Our target is a putative quinol monooxygenase from Pseudomonas, or possibly one domain of it. The site is a largely hydrophobic surface where helices meet strands, with polar side chains along its edge.

Here is the target sequence: MNSTHLTVIRAQSDCAERLGVRLHDLLAPARAQAGCLGFEIRQAADDPMAWWLSGTWGSPGAMQQYFAAPWLQRVLDQALAEGLIGSLACPEQAA

And here is the starting binder, a nanobody, numbered sequentially along its chain: QVQLQESGGGLVQAGGSLRLSCAASGTISGINIMGWYRQAPGKEREFVATIKIGGGTYYADSVKGRFTISRDNAKNTVYLQMNSLKPEDTAVYYCAVIKWYVGGGLYFYRYWGQGTQVTVSS

Computed backbone of the complex, before any changes:
């Protein structure tokens, strides 16, 4: 069964572009991860401070491996450490 | 739960120095980042400095070269050495820690201290 997720990451004040640059580091490793059927990063049309990460995975297990991936946590840790992230939410993550 | 105890704030003249401390206790496993934010009256809370468990440090441009963040791993304590203080540095300073949690999704939690007032007189 395909599993999908949406993660909304909002930038700290004046950090939207820098956050976008950091988040785009996720594209290649996410799309190369086993079980990835699609992965996109989009800036919200009506809120330039918000970035949307969406992924489609071939199984719930593949999606859980993505959430636990060390490379994902390293990129997000770096963005947090640089003060770029104001908030992060995963609305309705039931696959 | 993570509990944070801040200390070291106060009143100081411009050009002076202060050293803030923040000790973390409780369920401290999984803390990857500790740091400091500040909030001046009528303004949003802003990033000041962070330190990663591996030792990398990051600073807001407004404090680079004047502030130094450090960590005592044995005490789970983060410090902020503030030198060459300016009236613009006047704010409530909040200690922050960040924990990751992976359970059906991706989460981080940012825990805040109570804040300590820093006042820099001209």
């Amino acid at each position: 069964m395909n599993s999908t997720h949406l993660t909304v990451i909002r930038a700290q004040s004046d950090c939207a572009e820098r956050l976008g640059v950091r988040l785009h580091d996720l594209l290649a490793p996410a799309r190369a991860q086993a079980g990835c059927l699609g992965f996109e990063i989009r800036q919200a049309a009506d809120d330039p401070m918000a970035w949307w990460l969406s992924g489609t995975w071939g199984s719930p297990g593949a999606m859980q491996q993505y959430f636990a991936a060390p490379w994902l946590q390293r990129v997000l840790d770096q963005a947090l450490a640089e003060g770029l992230i104001g908030s992060l939410a995963c609305p309705e993550q039931a696959a | 739960q993570v509990q944070l105890q801040e200390s070291g704030g106060g009143l100081v003249q411009a050009g002076g120095s202060l050293r803030l401390s923040c000790a973390a206790s409780g369920t401290i496993s999984g803390i990857n980042i500790m740091g400091w934010y500040r909030q001046a009256p009528g303004k949003e809370r802003e990033f000041v400095a962070t330190i990663k468990i591996g030792g990398g440090t990051y600073y807001a441009d407004s404090v680079k070269g004047r502030f130094t963040i450090s960590r005592d791993n044995a005490k789970n304590t983060v410090y902020l050495q503030m030198n060459s203080l300016k009236p613009e540095d006047t704010a409530v300073y909040y200690c922050a820690v960040i924990k990751w949690y992976v359970g059906g999704g991706l989460y981080f939690y940012r825990y805040w201290g109570q804040g300590t007032q820093v006042t820099v007189s001209s």

At the outset, the binder's CDR3 lies across target residues F67, L72, L76, L80 and L88. CDR1 and CDR2 meet the helical stretch from D77 to E82, and the framework reaches Q12, S13, E82 and G83. Every structure here is computed, and every change in binding is a prediction rather than a measurement. Each step edits the best design so far, which we call the parent.

We begin in CDR3 with G105Y, at a glycine that only grazes the target's Q64 and F67. Predicted affinity stays about the same. The tyrosine rests against F67 and E92, but the binder's V102 lets go of F67, so one contact may simply replace another.

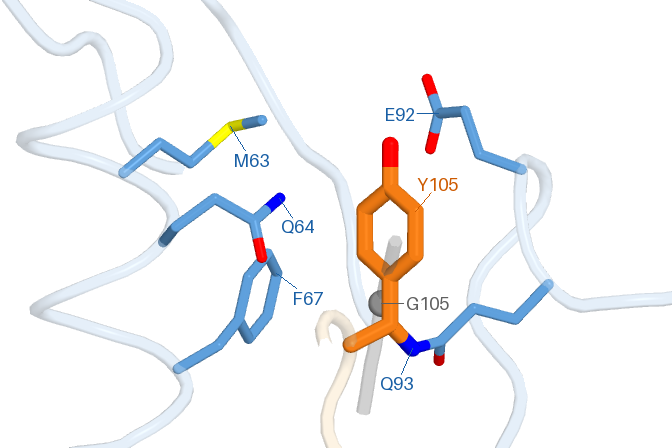
G105Y, with the old side chain in gray, the new one in orange, and target residues including Q64, F67 and E92 in blue. The close-ups each come from a single predicted structure, whose polar contacts are dashed; the description keeps to bonds found in a majority of the models.

Next comes W100H. This CDR3 tryptophan lies against the target's L76, D77, L80 and L88 and hydrogen-bonds to D77. The modelled interaction is essentially unchanged. Histidine keeps its hold on D77 while giving up the leucines, and binder V102 again leaves F67. The polar contact may matter more here than the large ring.

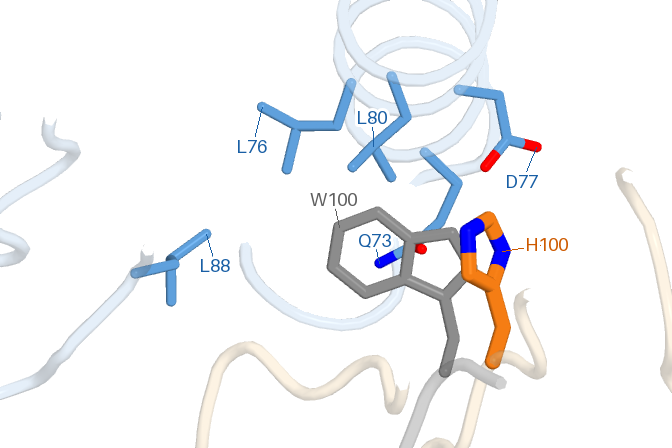
W100H beside target residues L76, D77, L80 and L88.

G105W returns to the glycine near the target's Q64 and F67. There is no real predicted gain or loss. The tryptophan settles on target C90 while binder V102 loses F67, which looks like another even trade.

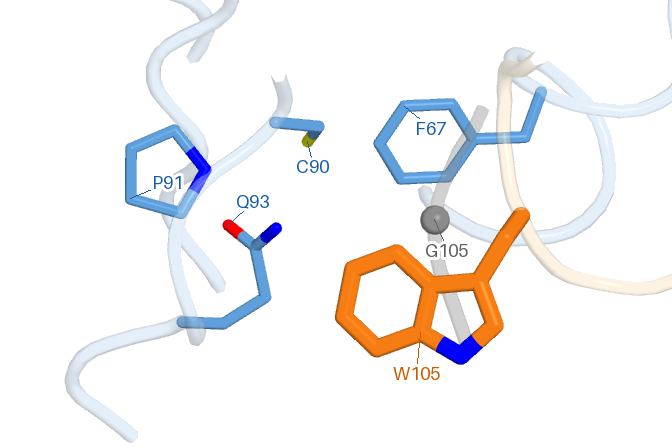
G105W with target residues F67, C90, P91 and Q93.

F108I changes a CDR3 ring that touches the target's L80, I85, S87 and L88. Affinity is expected to hold steady. Isoleucine retains L80 and L88, and binder R110 adds a hydrogen bond to the backbone of target G86. A smaller hydrophobic side chain apparently suffices.

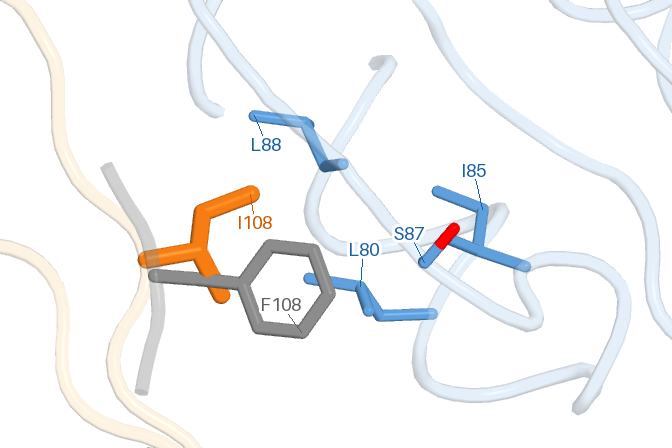
F108I among target residues L80, I85, S87 and L88.

Now take L106T, at a CDR3 leucine nestled against the target's F67, L72 and L76. The modelled interaction stays level. Threonine makes only glancing contact, but the neighboring binder residue Y107 now meets target T7 and F67 and hydrogen-bonds to Y66. That may offset the missing leucine, along with the contacts lost from binder W100 to L80 and V102 to F67.

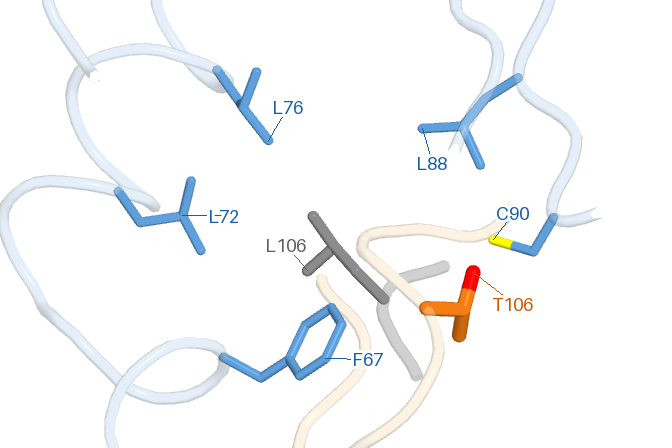
L106T with target residues F67, L72, L76, L88 and C90.

G105S puts a small polar group where glycine brushes the target's Q64 and F67. Predicted binding hardly moves. Serine touches target C90, evidently too little to matter.

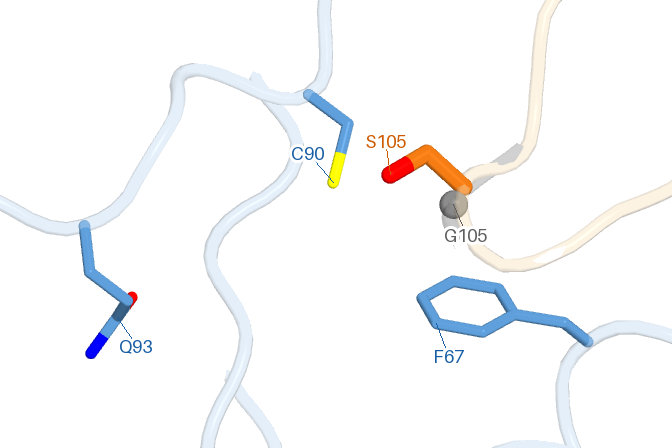
G105S near target residues F67, C90 and Q93.

The next step is T50M+L106G. In CDR2, T50 hydrogen-bonds to the backbone of target A81, while L106 covers F67, L72 and L76. The result is a large predicted loss. No reliable binding arrangement emerges, so we have no new contacts to read. Methionine cannot reproduce the hydroxyl's bond, and glycine may loosen the loop, but we cannot separate the effects.

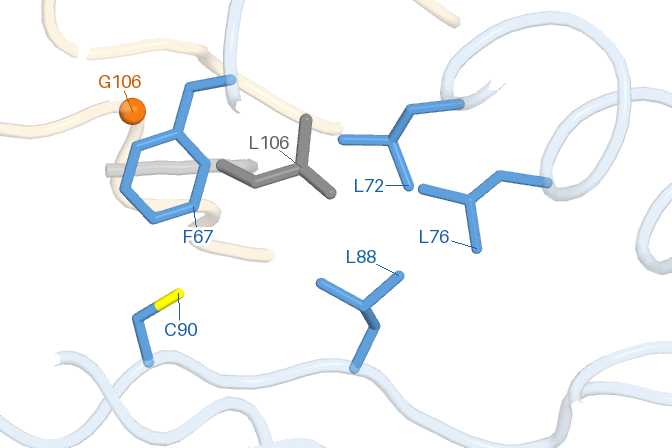
The L106G edit with target residues F67, L72, L76, L88 and C90.

Consider I33Y+K52S. In CDR1, I33 sits against the target's D77, L80 and A81; in CDR2, K52 hydrogen-bonds to Q78 and leans on A81. The pair is expected to reduce affinity sharply, and the binder's placement becomes uncertain. Tyrosine might crowd the helix, serine might fall short of Q78, or both.

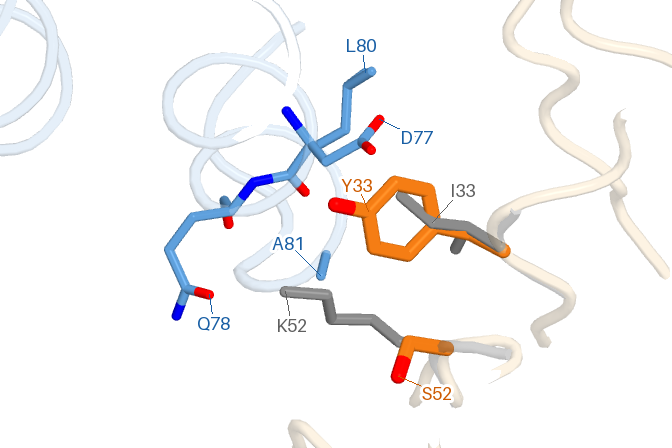
I33Y+K52S laid onto the earlier design's pose, with target residues D77, Q78, L80 and A81.

T50V+G105L alters the threonine bonded to the target's A81 backbone and the glycine skimming Q64 and F67. The modelled interaction gets much weaker, with no dependable structure. Since position 105 has accepted both large and small residues, suspicion falls on valine, which resembles threonine but lacks its hydroxyl. Neither edit is tested alone, however.

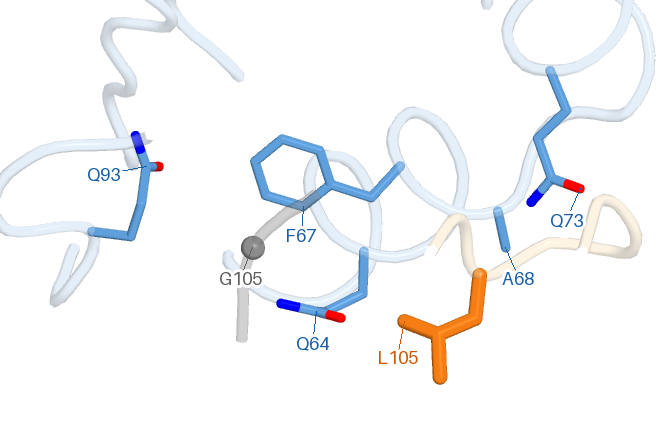
The G105L edit, with the variant laid onto the earlier design's pose, near target residues Q64, F67 and Q73.

I33R edits just the isoleucine against the target's D77, L80 and A81. We get a large predicted loss, and the complex cannot be modelled with confidence. Although D77 offers an opposite charge, a long, charged side chain probably fits poorly against L80 and A81.

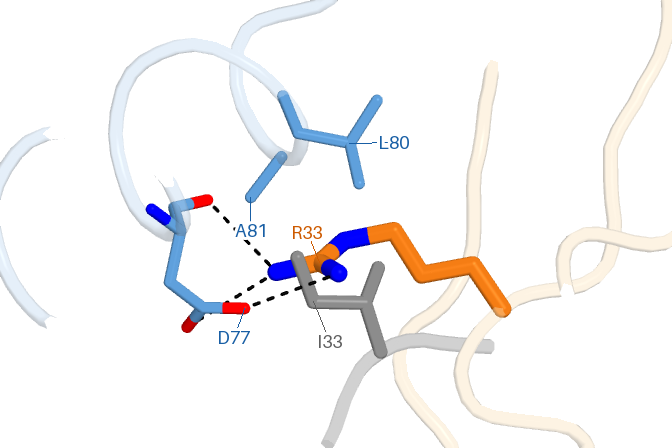
I33R with target residues D77, L80 and A81.

L106R revisits the leucine on the target's F67, L72 and L76. This edit is expected to enhance affinity, and the variant becomes the parent. Arginine itself only brushes F67 and L88. Binder Y107 moves onto target T7 and Y66, hydrogen-bonding to the latter, while W100 loses L80 and V102 loses F67. Removing the leucine seems to let Y107 take over the hydrophobic patch. But threonine caused a similar shift without a gain, so the contacts do not fully explain arginine's advantage.

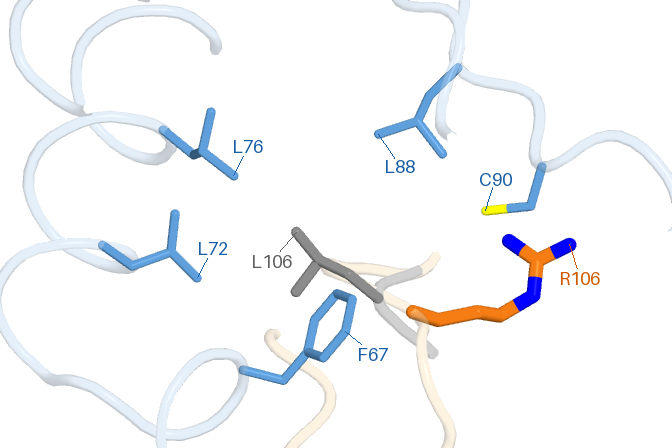
L106R with target residues F67, L72, L76, L88 and C90.

On this parent we try K52R, at the lysine that bonds to target Q78 and touches A81. Predicted affinity is about the same. Arginine keeps the Q78 bond and forms a salt bridge with D77, but leaves A81. An exposed salt bridge competes with water, which may be why it adds so little.

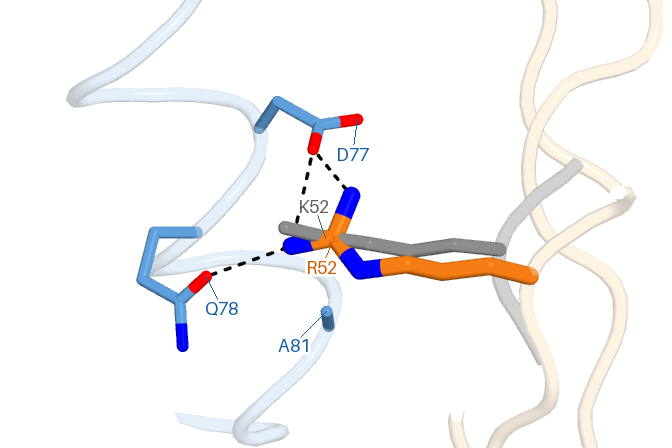
K52R beside target residues D77, Q78 and A81.

Y58N changes a CDR2 tyrosine that hydrogen-bonds to the target's Q78 and lies along Q78, A81 and E82. The modelled interaction gets weaker. Asparagine still touches A81 and E82 and bonds to the A81 backbone, but it no longer reaches Q78. The new bond apparently cannot replace the ring and its hydroxyl.

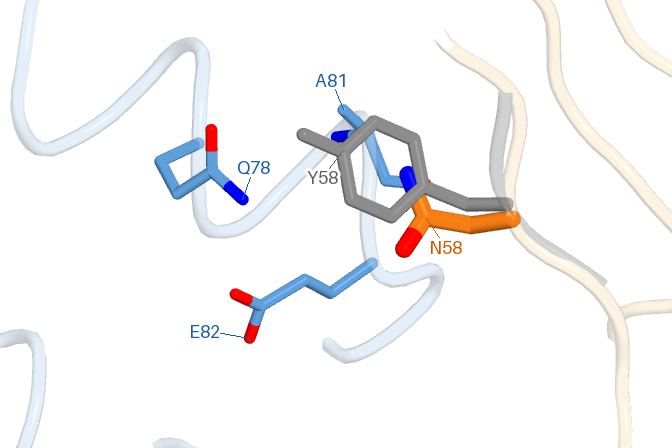
Y58N with target residues Q78, A81 and E82.

Then comes Y107S. In the parent, this tyrosine contacts the target's T7, Y66, F67, L72, L76 and L88, with a hydrogen bond to Y66. The edit is expected to reduce affinity. Serine merely grazes L88, and although binder R106 settles onto F67, much of the hydrophobic patch is probably left uncovered.

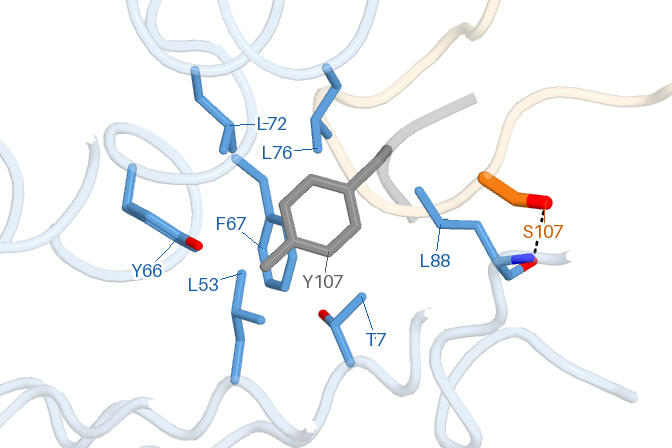
Y107S with target residues including T7, Y66, F67, L72, L76 and L88.

We return to G105Y, now with R106 next door and the glycine lightly touching the target's F67 and C90. It gives a predicted gain and is carried forward. The tyrosine lies along the helix at M63, Q64 and F67. The same edit made no difference in the starting design, so the rearranged loop probably presents the ring to a more useful surface.

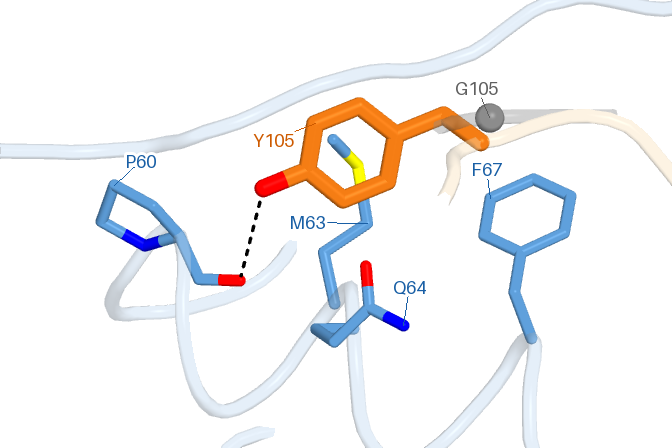
G105Y beside target residues P60, M63, Q64 and F67.

Y58N is tried on this new parent, where the tyrosine still bonds to target Q78 and covers A81 and E82. Once more there is a predicted loss. Asparagine again trades Q78 for the A81 backbone, suggesting that the preference for tyrosine survives the change in CDR3.

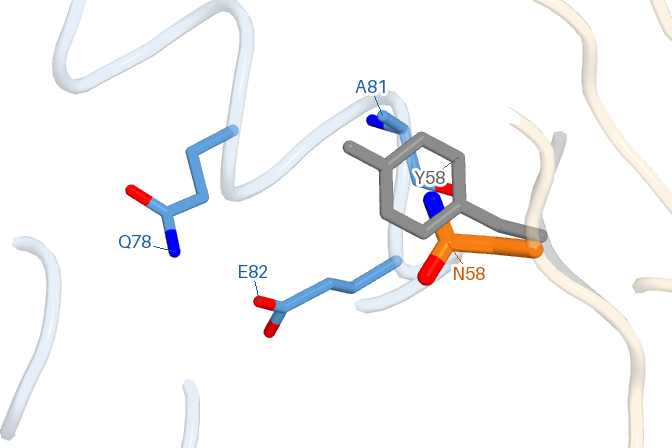
Y58N on the updated parent, with target residues Q78, A81 and E82.

I98V+W100H shrinks two CDR3 residues. I98 touches the target's L80, and W100 now rests on Q73, L76, D77 and L80 without its earlier hydrogen bond. The modelled interaction gets much stronger, and this becomes the parent. Valine keeps L80, while histidine contacts Q73 and D77 and restores the bond to D77. Binder R106 also gains target L88, and Y107 gains L53. Smaller side chains may let the loop seat more closely. W100H alone was neutral in the starting design and I98V is never tried alone, so we cannot credit either individually.

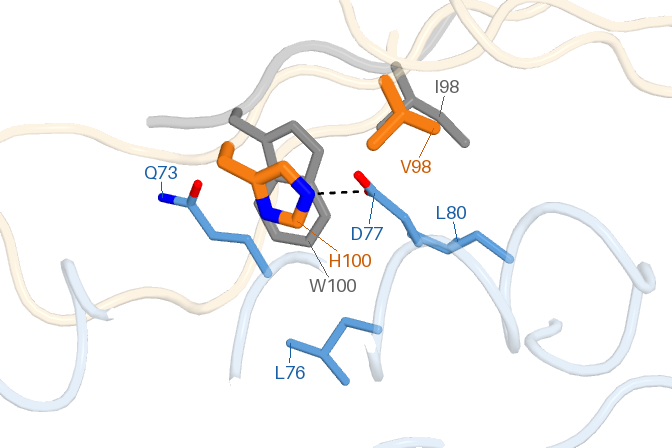
I98V+W100H with target residues Q73, L76, D77 and L80.

Now consider I33L+Y107W. I33 touches the target's D77, L80 and A81, while Y107 contacts T7, L53, Y66, F67, L72 and L76 and bonds to Y66. Together the edits are expected to reduce affinity. Leucine loses D77. Tryptophan reaches L88 and C90 and bonds to the F67 backbone, but gives up L53 and Y66. Binder Y37 picks up target Q12, while V98 loses L80, Y105 loses Q64 and R106 loses L88. The larger ring may displace the loop, though the leucine could also contribute.

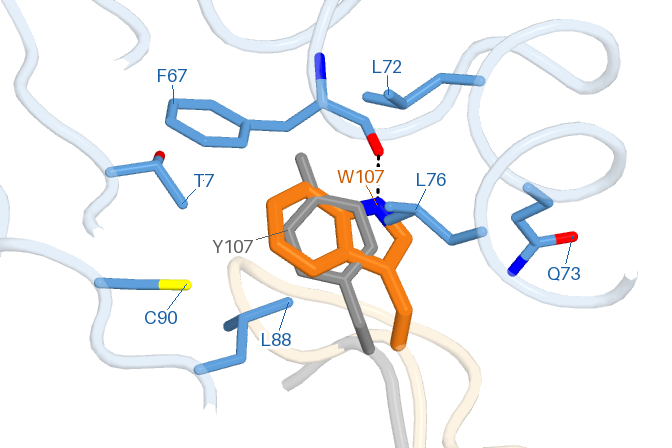
The Y107W edit, with the old binder laid onto the new pose, among target residues including T7, F67, L72, L76 and L88.

The best design overall therefore carries I98V+W100H+G105Y+L106R, all in CDR3. It shows a large predicted gain over the start, and its interface is modelled with confidence.

Here is its sequence: QVQLQESGGGLVQAGGSLRLSCAASGTISGINIMGWYRQAPGKEREFVATIKIGGGTYYADSVKGRFTISRDNAKNTVYLQMNSLKPEDTAVYYCAVVKHYVGGYRYFYRYWGQGTQVTVSS

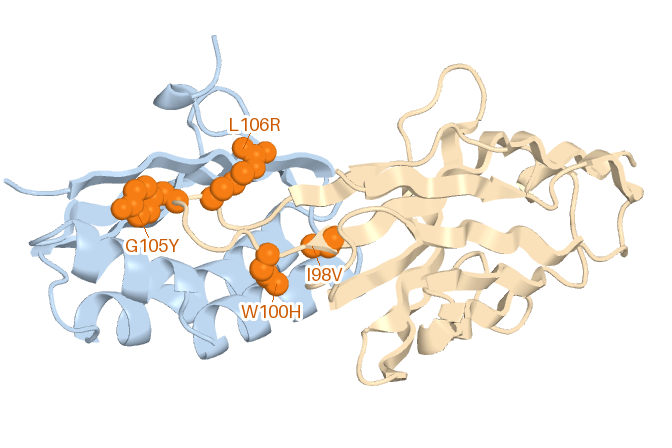
The whole final complex, with the target in pale blue, the binder in pale orange and the side chains that differ from the start as orange spheres.

So what does this target want from a binder? On its hydrophobic patch, the predictions favor tyrosine at binder position 107, covering L53, F67, L72 and L76 and hydrogen-bonding to Y66. They favor arginine beside it at 106 and, in that setting, tyrosine at 105 against M63, Q64 and F67. Valine at 98 and histidine at 100 are favored as a pair, meeting L80 and D77 respectively. Position 108 takes either phenylalanine or isoleucine against L80 and L88.

Along the target's helix from D77 to E82, the predictions favor keeping isoleucine at binder position 33, lysine or arginine at 52, and tyrosine at 58 to reach Q78. Threonine at 50 is worth keeping for its bond to the A81 backbone, although that evidence comes only from paired edits. They argue against arginine at 33, asparagine at 58 and serine at 107, and suggest caution with extra bulk at 33 or 107. Above all, they favor judging each CDR3 side chain together with its neighbors, because what it contributes can depend on how the rest of the loop sits.